A tyrosine set among leucines and isoleucines marks one end of a largely helical site on the target, A-type ATP synthase subunit E from Methanococcoides burtonii. Every structure and effect on binding described here comes from computation, not experiment.

Target sequence: MGLETVIKDIMSAAQTEVNVINADADAEVSQILDDARQTAKKIMGDRLAKAEDDIKRLRQQEISSANLEVKRAMLNARKEVLDKVYNNAIDSIVSLPGSKQEELLKAIIDENDSNGSNIYSNKDSEKLVRKLSSLEYAGNIDCIGGLTIENSDGTVRLDYTYDMILKNVNEQSLKQTSDILFG

Starting minibinder: SKEEIIADALAMIFEVELWMRRGGPGGDPELAARALAAIRAYLEARFGSPDPDPEELARKEEELRRAFREFR

Computed backbone of the complex, before any changes:
């Protein structure tokens, strides 16, 4: 057995060890890359699924928001129509003939004149109220019509203004008015 | 228009409510109640269905005129 054969056997064994080390390193690198690719694939899939869910939720929020805006616009339009009806009712009451206005005011004054001290009306009615009432005319008030009567110390006030009566009539009629207009 | 008819009805209810609140000899509660009922019946006859019966509407309109004439 020559020296060359022993050297060749040692070198061949070393080369085999190097090849095994390199093959093991290559396999480890491949496994690390495969694991990284699988992890990246999972992350991408999870992020796409989350984005799809987020888009779905955002679209439903947008639809709900749009429906609320449509509802608010409809309710505002209905309120504008109801305000027009109320204003038309005011115009009808203000347009009552002067003889009718006098008759109503006279009846209220005659019934209540003995129980009060001070009387108030709007400016347009002042002369008529002074003519019809023996109470002290204590000033103008901002109203569409009618009158207020109070006692001498102001602790009792009777409100016969058209404003209060019409407001109550309108509120009590609101369901029927809405049903006729919008139903 | 519907708006004008409703506004006129509100003004009529207002007149009834004003008379009821004055407390005078013209404030008969039974006549006032009949006038209010007549107003509401007219509105129901006119707007309560898509095809109002013309005979019923004419009857309710006459009942309304009579109730208001008796009330005032």
């Amino acid at each position: 057995m020559g020296l060359e054969t022993v050297i060749k056997d040692i070198m061949s064994a070393a080369q085999t060890e190097v090849n095994v080390i390199n093959a093991d390193a290559d396999a480890e690198v491949s496994q690390i890359l495969d694991d990284a690719r699988q992890t990246a694939k999972k992350i991408m899939g999870d992020r796409l699924a989350k984005a799809e869910d987020d888009i779905k939720r955002l679209r439903q929020q947008e639809i709900s928001s749009a429906n609320l805006e449509v509802k608010r616009a409809m309710l505002n339009a209905r309120k504008e129509v109801l305000d027009k009806v109320y204003n038309n009712a005011i115009d009808s009451i203000v347009s009552l003939p002067g003889s009718k206005q006098e008759e109503l005011l006279k009846a209220i004054i005659d019934e209540n004149d003995s129980n009060g001290s001070n009387i108030y009306s709007n400016k347009d009615s002042e002369k008529l109220v002074r003519k019809l009432s023996s109470l002290e005319y204590a000033g103008n008030i901002d109203c569409i019509g009618g009158l207020t009567i109070e006692n001498s110390d102001g602790t009792v006030r009777l409100d016969y203004t058209y404003d209060m009566i019409l407001k109550n009539v309108n509120e009590q009629s609101l369901k029927q008015t809405s049903d006729i207009l919008f139903g | 228009s519907k708006e004008e008819i409703i506004a006129d009805a509100l003004a009529m209810i207002f007149e009834v409510e004003l008379w009821m609140r004055r407390g005078g000899p013209g404030g008969d509660p039974e006549l006032a109640a009949r006038a209010l009922a007549a107003i509401r019946a007219y509105l129901e006859a006119r707007f309560g269905s898509p095809d109002p019966d013309p005979e019923e509407l004419a009857r309710k309109e006459e009942e309304l005129r009579r109730a208001f004439r008796e009330f005032r």

The binder's first helix runs along the site, placing F14 and L18 against that tyrosine, target Y162, and I6 against target V85, T177, I180 and L181. Its second helix covers target Q176 and I180. Throughout, residues numbered up to 72 are the binder's and higher numbers are the target's. Each trial modifies the best design so far, called the parent.

Trial 1. Scoring E44V suggests essentially unchanged binding. On the second helix, E44 only grazes target Q176, and valine finds no steady partner, so there seems little to gain or lose. The starting design remains the parent.

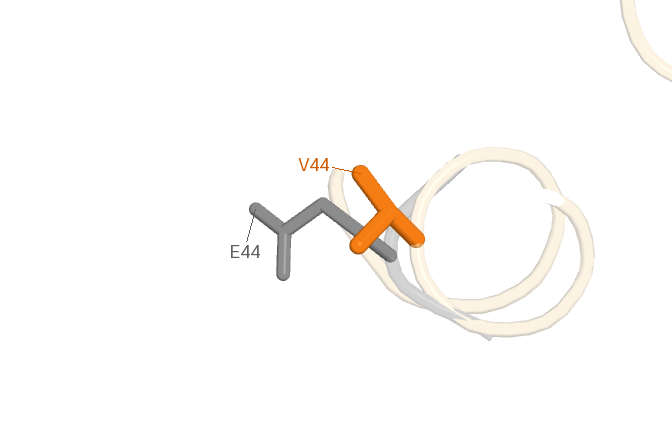
E44V, with the old side chain gray and the new one orange; target residues, blue in other close-ups, are too distant to be drawn. Dashes in these pictures mark polar contacts in a single prediction; the text follows the consensus of the predictions, so the two can differ.

Trial 2. Relative to the parent, A7M/R22L/R40Q greatly weakens the predicted association. M7 keeps target N88 but loses A89, L22 adds I108 and Y160, and Q40 hydrogen-bonds to Q176. Meanwhile, K2 loses its hydrogen bond to the I180 backbone, and E3 and I6 leave V85. Methionine may lift this end of the helix, but no substitution is isolated. All are discarded.

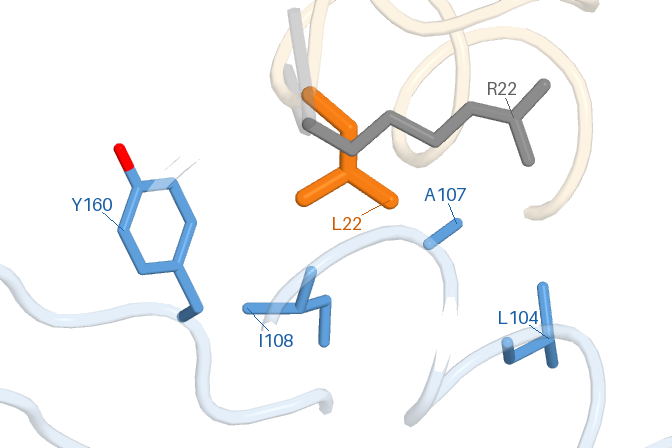
R22L with target L104, A107, I108 and Y160.

Trial 3. For L18W, predicted affinity improves over the parent. Tryptophan meets the same target residues as leucine: L104, I108, Y162 and I165. Its larger ring plausibly fills this hydrophobic pocket more fully, and binder R22 now also rests against Y160. L18W is carried forward.

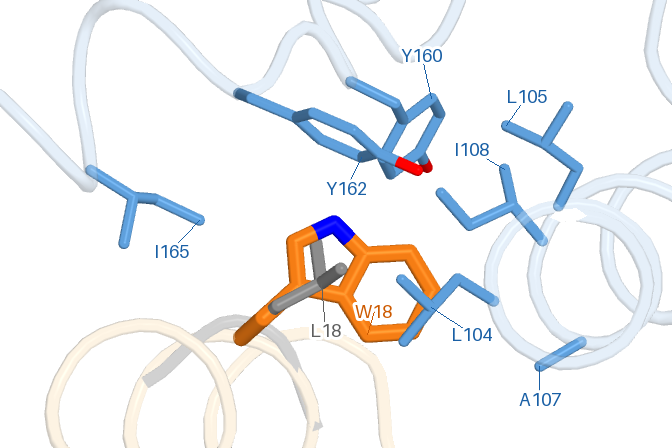
L18W with target L104, I108, Y160, Y162 and I165.

Trial 4. Scoring I13F/F14W/E15V suggests far poorer binding. In the parent, I13 touches target V169, F14 sits among I93, Y162, I165 and L166, and E15 forms a salt bridge with K100. The variant cannot be placed reliably, so crowding by the larger rings and loss of the charge pair are only possible causes. The parent stays.

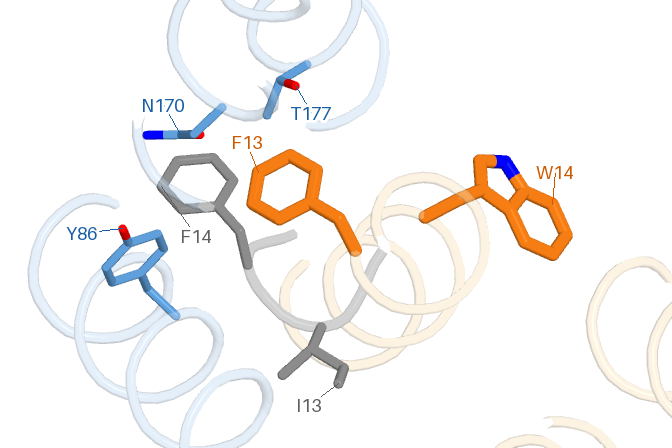
F14W and I13F with target Y86, N170 and T177, the old binder overlaid on the new pose.

Trial 5. Against the parent, L10F/W18L/W19R sharply weakens the modelled association, leaving no dependable binding geometry. L10 had rested on target A89, and W19 on E103, L104 and A107. The starting design accommodates L18, which casts suspicion on added bulk at 10 or charge at 19 without separating them. None is kept.

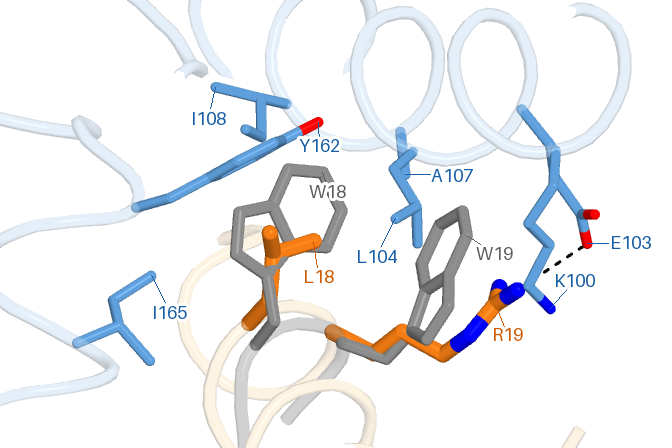
W18L and W19R with target E103, L104, A107, I108 and Y162.

Trial 6. With E3N, predicted affinity stays near the parent's. The shorter, neutral asparagine retains target V85 but no longer reaches V81, while binder K2 gains packing against I180 and L181. These small shifts may offset each other, and the parent stands.

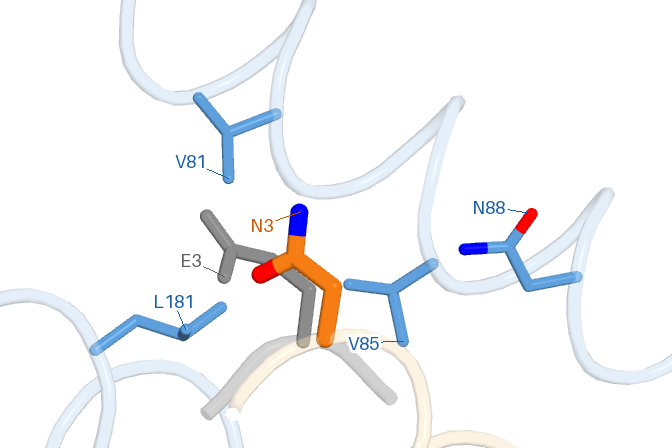
E3N with target V81, V85, N88 and L181.

Trial 7. Scoring I6V/I13V/R22W suggests little change in binding. Both valines preserve the isoleucines' target partners, so slightly smaller branched hydrophobes appear tolerable. W22 keeps arginine's contacts with I108 and Y160 and adds M164, with no evident net benefit. The set is not adopted.

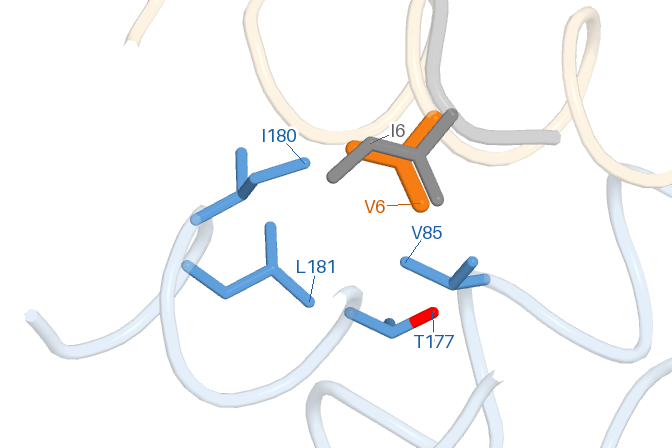
I6V with target V85, T177, I180 and L181.

Trial 8. Relative to the parent, K2F/I6Y/L10N greatly weakens the computed association, and its placement is uncertain. Phenylalanine cannot supply lysine's side-chain hydrogen bond to the target I180 backbone, tyrosine may overfill the space around I6, and asparagine puts a polar group where leucine met A89. Any could contribute, and all are dropped.

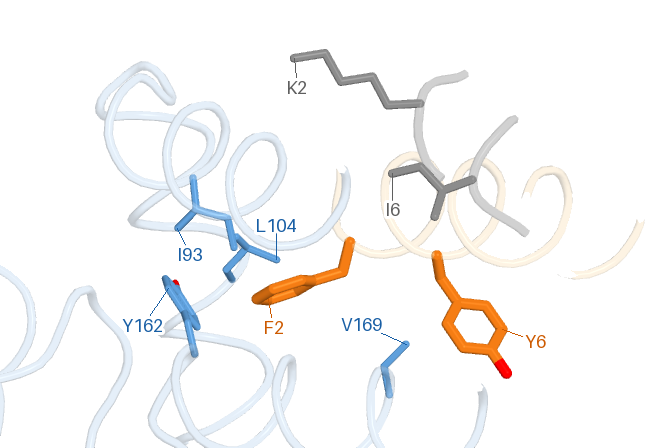
I6Y and K2F with target I93, L104, Y162 and V169, the old binder overlaid on the new pose.

Trial 9. For G23K/G24Y/R72S, expected affinity is about that of the parent. Neither loop glycine had a steady target contact. K23 now hydrogen-bonds through its backbone to E111, while Y24 stays unengaged. S72 removes a positive charge near target K100, yet these apparently helpful changes bring no clear gain and are not kept.

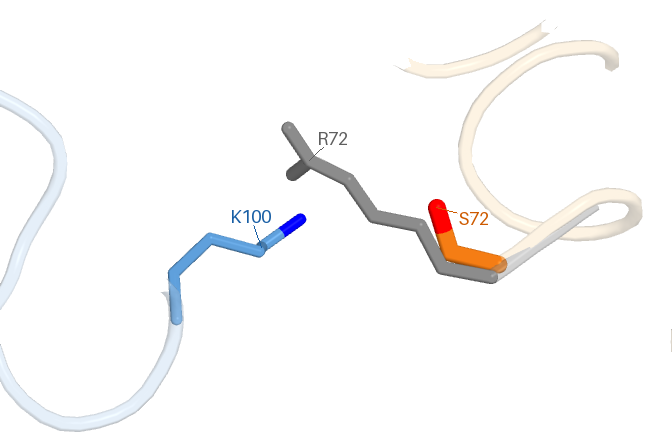
R72S with target K100.

Trial 10. Scoring E3I suggests better binding. Glutamate lay against target V81 and V85; isoleucine keeps both and adds K84. A hydrophobic side chain probably suits the valines and lysine's aliphatic stem. Since neutral asparagine brought no gain, nonpolar packing is a likelier explanation than charge removal alone. The parent now carries E3I/L18W.

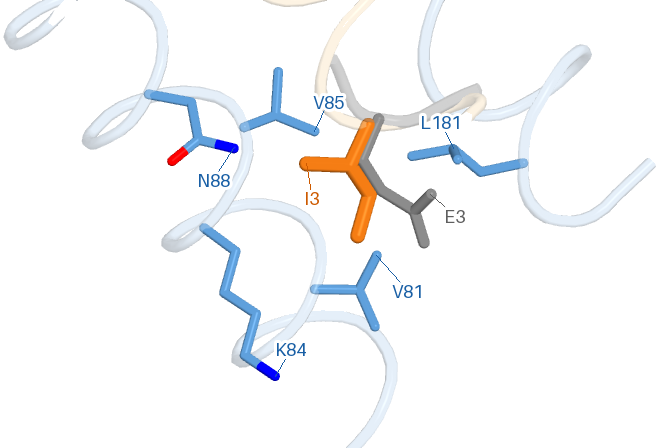
E3I with target V81, K84, V85, N88 and L181.

Trial 11. Compared with the parent, E4A hardly alters the predicted association. E4 merely brushes target N88, and alanine makes no lasting contact, as would fit a peripheral position. E4 is retained.

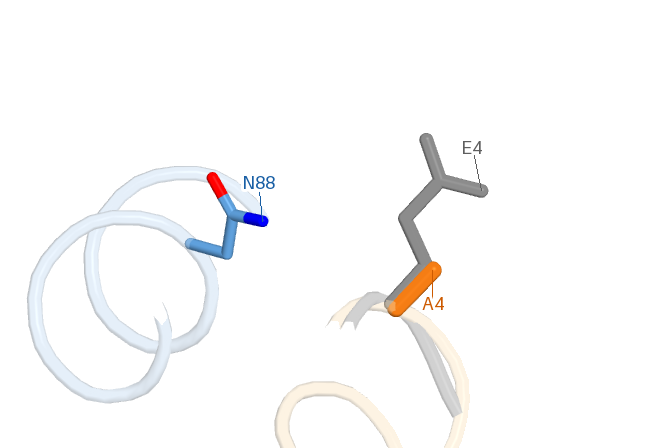
E4A with target N88.

Trial 12. With I6K, predicted affinity falls far below the parent's, and no trustworthy pose emerges. Isoleucine sat among target V85, T177, I180 and L181. Burying a long, charged side chain in this mostly nonpolar patch is probably costly, whereas valine was tolerated. I6 stays.

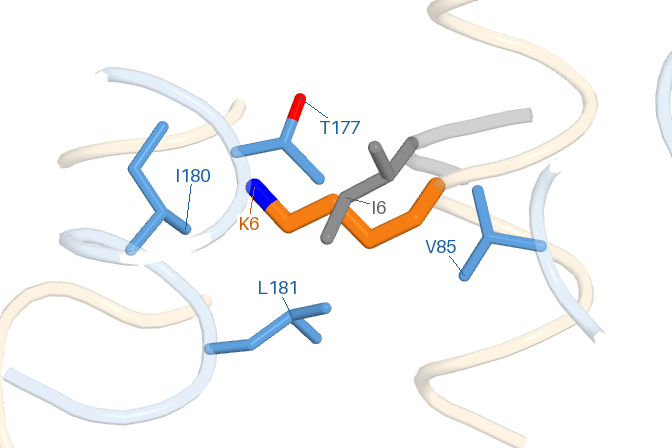
I6K with target V85, T177, I180 and L181.

Trial 13. Scoring F14Y/R40K/F47E suggests much poorer binding, with no reliable arrangement of the complex. Tyrosine adds a hydroxyl to a ring that occupied a hydrophobic pocket, and glutamate replaces the ring that covered target I180. R40 only skimmed Q176 and seems a less likely cause, though the effects cannot be separated. The parent is unchanged.

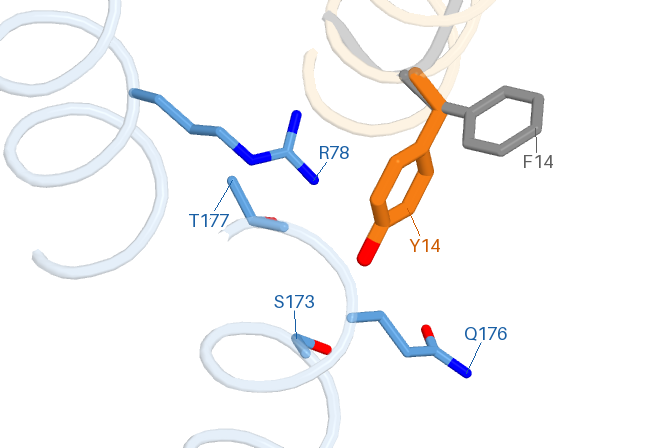
F14Y with target R78, S173, Q176 and T177, the old binder overlaid on the new pose.

Trial 14. Relative to the parent, F14I greatly weakens the modelled association. Isoleucine keeps target I93 and L166 and picks up V169, but loses Y162 and I165. Farther along the helix, binder K2, I6 and A7 also lose contacts. A short, branched side chain apparently cannot seat the helix as the ring does, and F14 stays.

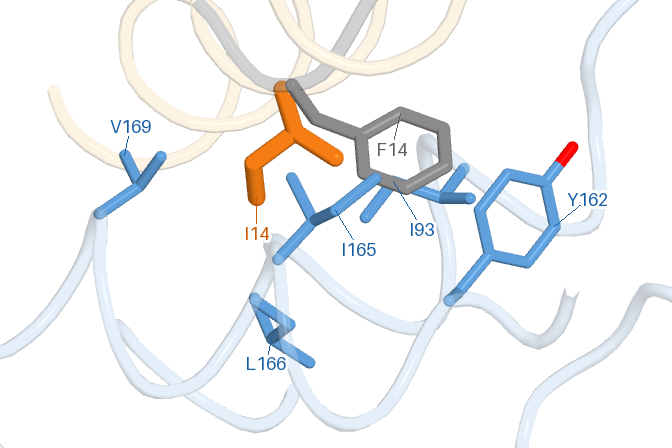
F14I with target I93, Y162, I165, L166 and V169.

Trial 15. For F14L, computed affinity is greatly diminished versus the parent. Leucine reaches the same target residues as phenylalanine, so its partners alone do not explain the drop. The flat ring may fit more closely, particularly against Y162. Elsewhere, I6 loses V85, L10 loses A89 and W19 loses A107. The substitution is discarded.

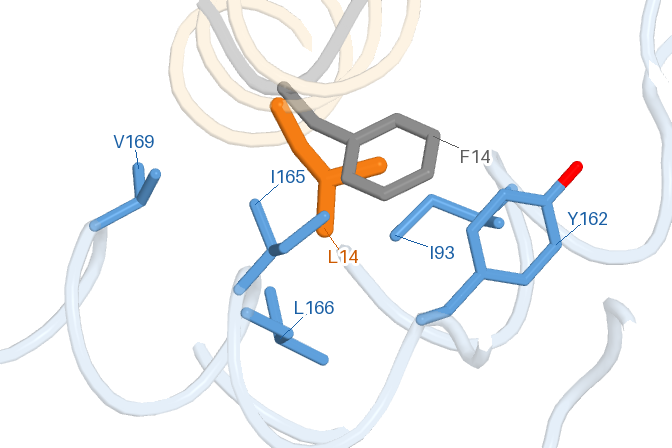
F14L with target I93, Y162, I165, L166 and V169.

Trial 16. Scoring F14Y/W18L/F47L suggests far poorer binding, and the binder's position is unresolved. F14 and W18 had shared target Y162 and I165, while F47 lay on I180. The recurrence of F14Y in a large loss suggests an unwelcome hydroxyl, but position 47 changes both times too. The parent stands.

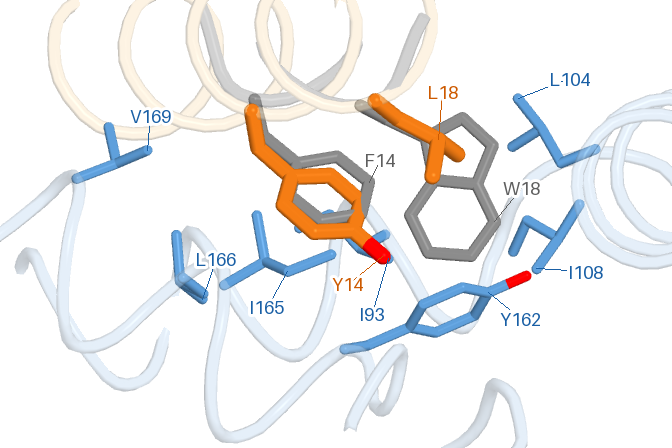
F14Y and W18L with target I93, L104, I108, Y162, I165 and L166.

Trial 17. With I13E/W18L/W19Y, predicted affinity improves slightly over the parent. E13 still lies against target V169 and adds a hydrogen bond to S173. Y19 keeps L104 and A107 and now hydrogen-bonds to E103. L18 holds its pocket but gives up tryptophan's contact with Y160. The new polar bonds may outweigh the smaller side chain at 18, though no substitution can be credited alone. All are carried forward.

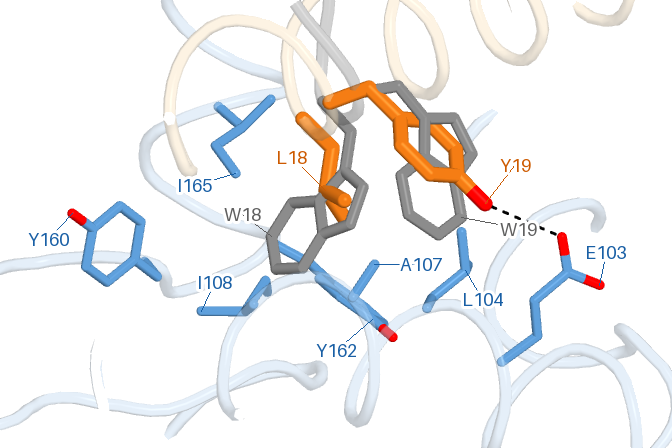
W18L and W19Y with target E103, L104, A107, I108, Y160 and Y162.

The best design is that of trial 17, which differs from the start by E3I/I13E/W19Y, position 18 having returned to leucine. It is predicted to bind far better than the starting design, and its interface is modelled with confidence.

Final sequence: SKIEIIADALAMEFEVELYMRRGGPGGDPELAARALAAIRAYLEARFGSPDPDPEELARKEEELRRAFREFR

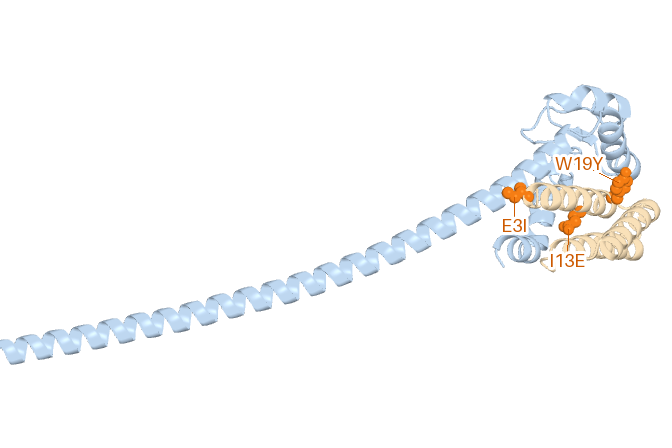
The whole final complex, with the target pale blue, the binder pale orange and side chains that differ from the start as orange spheres.

The predictions favor a helix with a hydrophobic face anchored at binder positions 6 and 14. Position 14 calls for phenylalanine against target I93, Y162, I165 and L166, and position 6 for isoleucine or valine against V85, T177, I180 and L181. Isoleucine at 3 extends this face over V81, K84 and V85. Position 18 takes leucine or tryptophan beside L104 and I108, with tryptophan preferred when compared alone.

Along the edges, the favored design combines packing with hydrogen bonds, from E13 to target S173 and Y19 to E103, though their slight advantage is seen only jointly with W18L. It also retains K2 and F47 at target I180 and the E15 salt bridge to K100. The changes tried at 4, 44 and the loop positions offer little. Above all, the predictions argue against lysine at 6 and aliphatic replacements at 14, and less conclusively against a hydroxyl at 14 or extra bulk at 6, 7, 10, 13 and 14.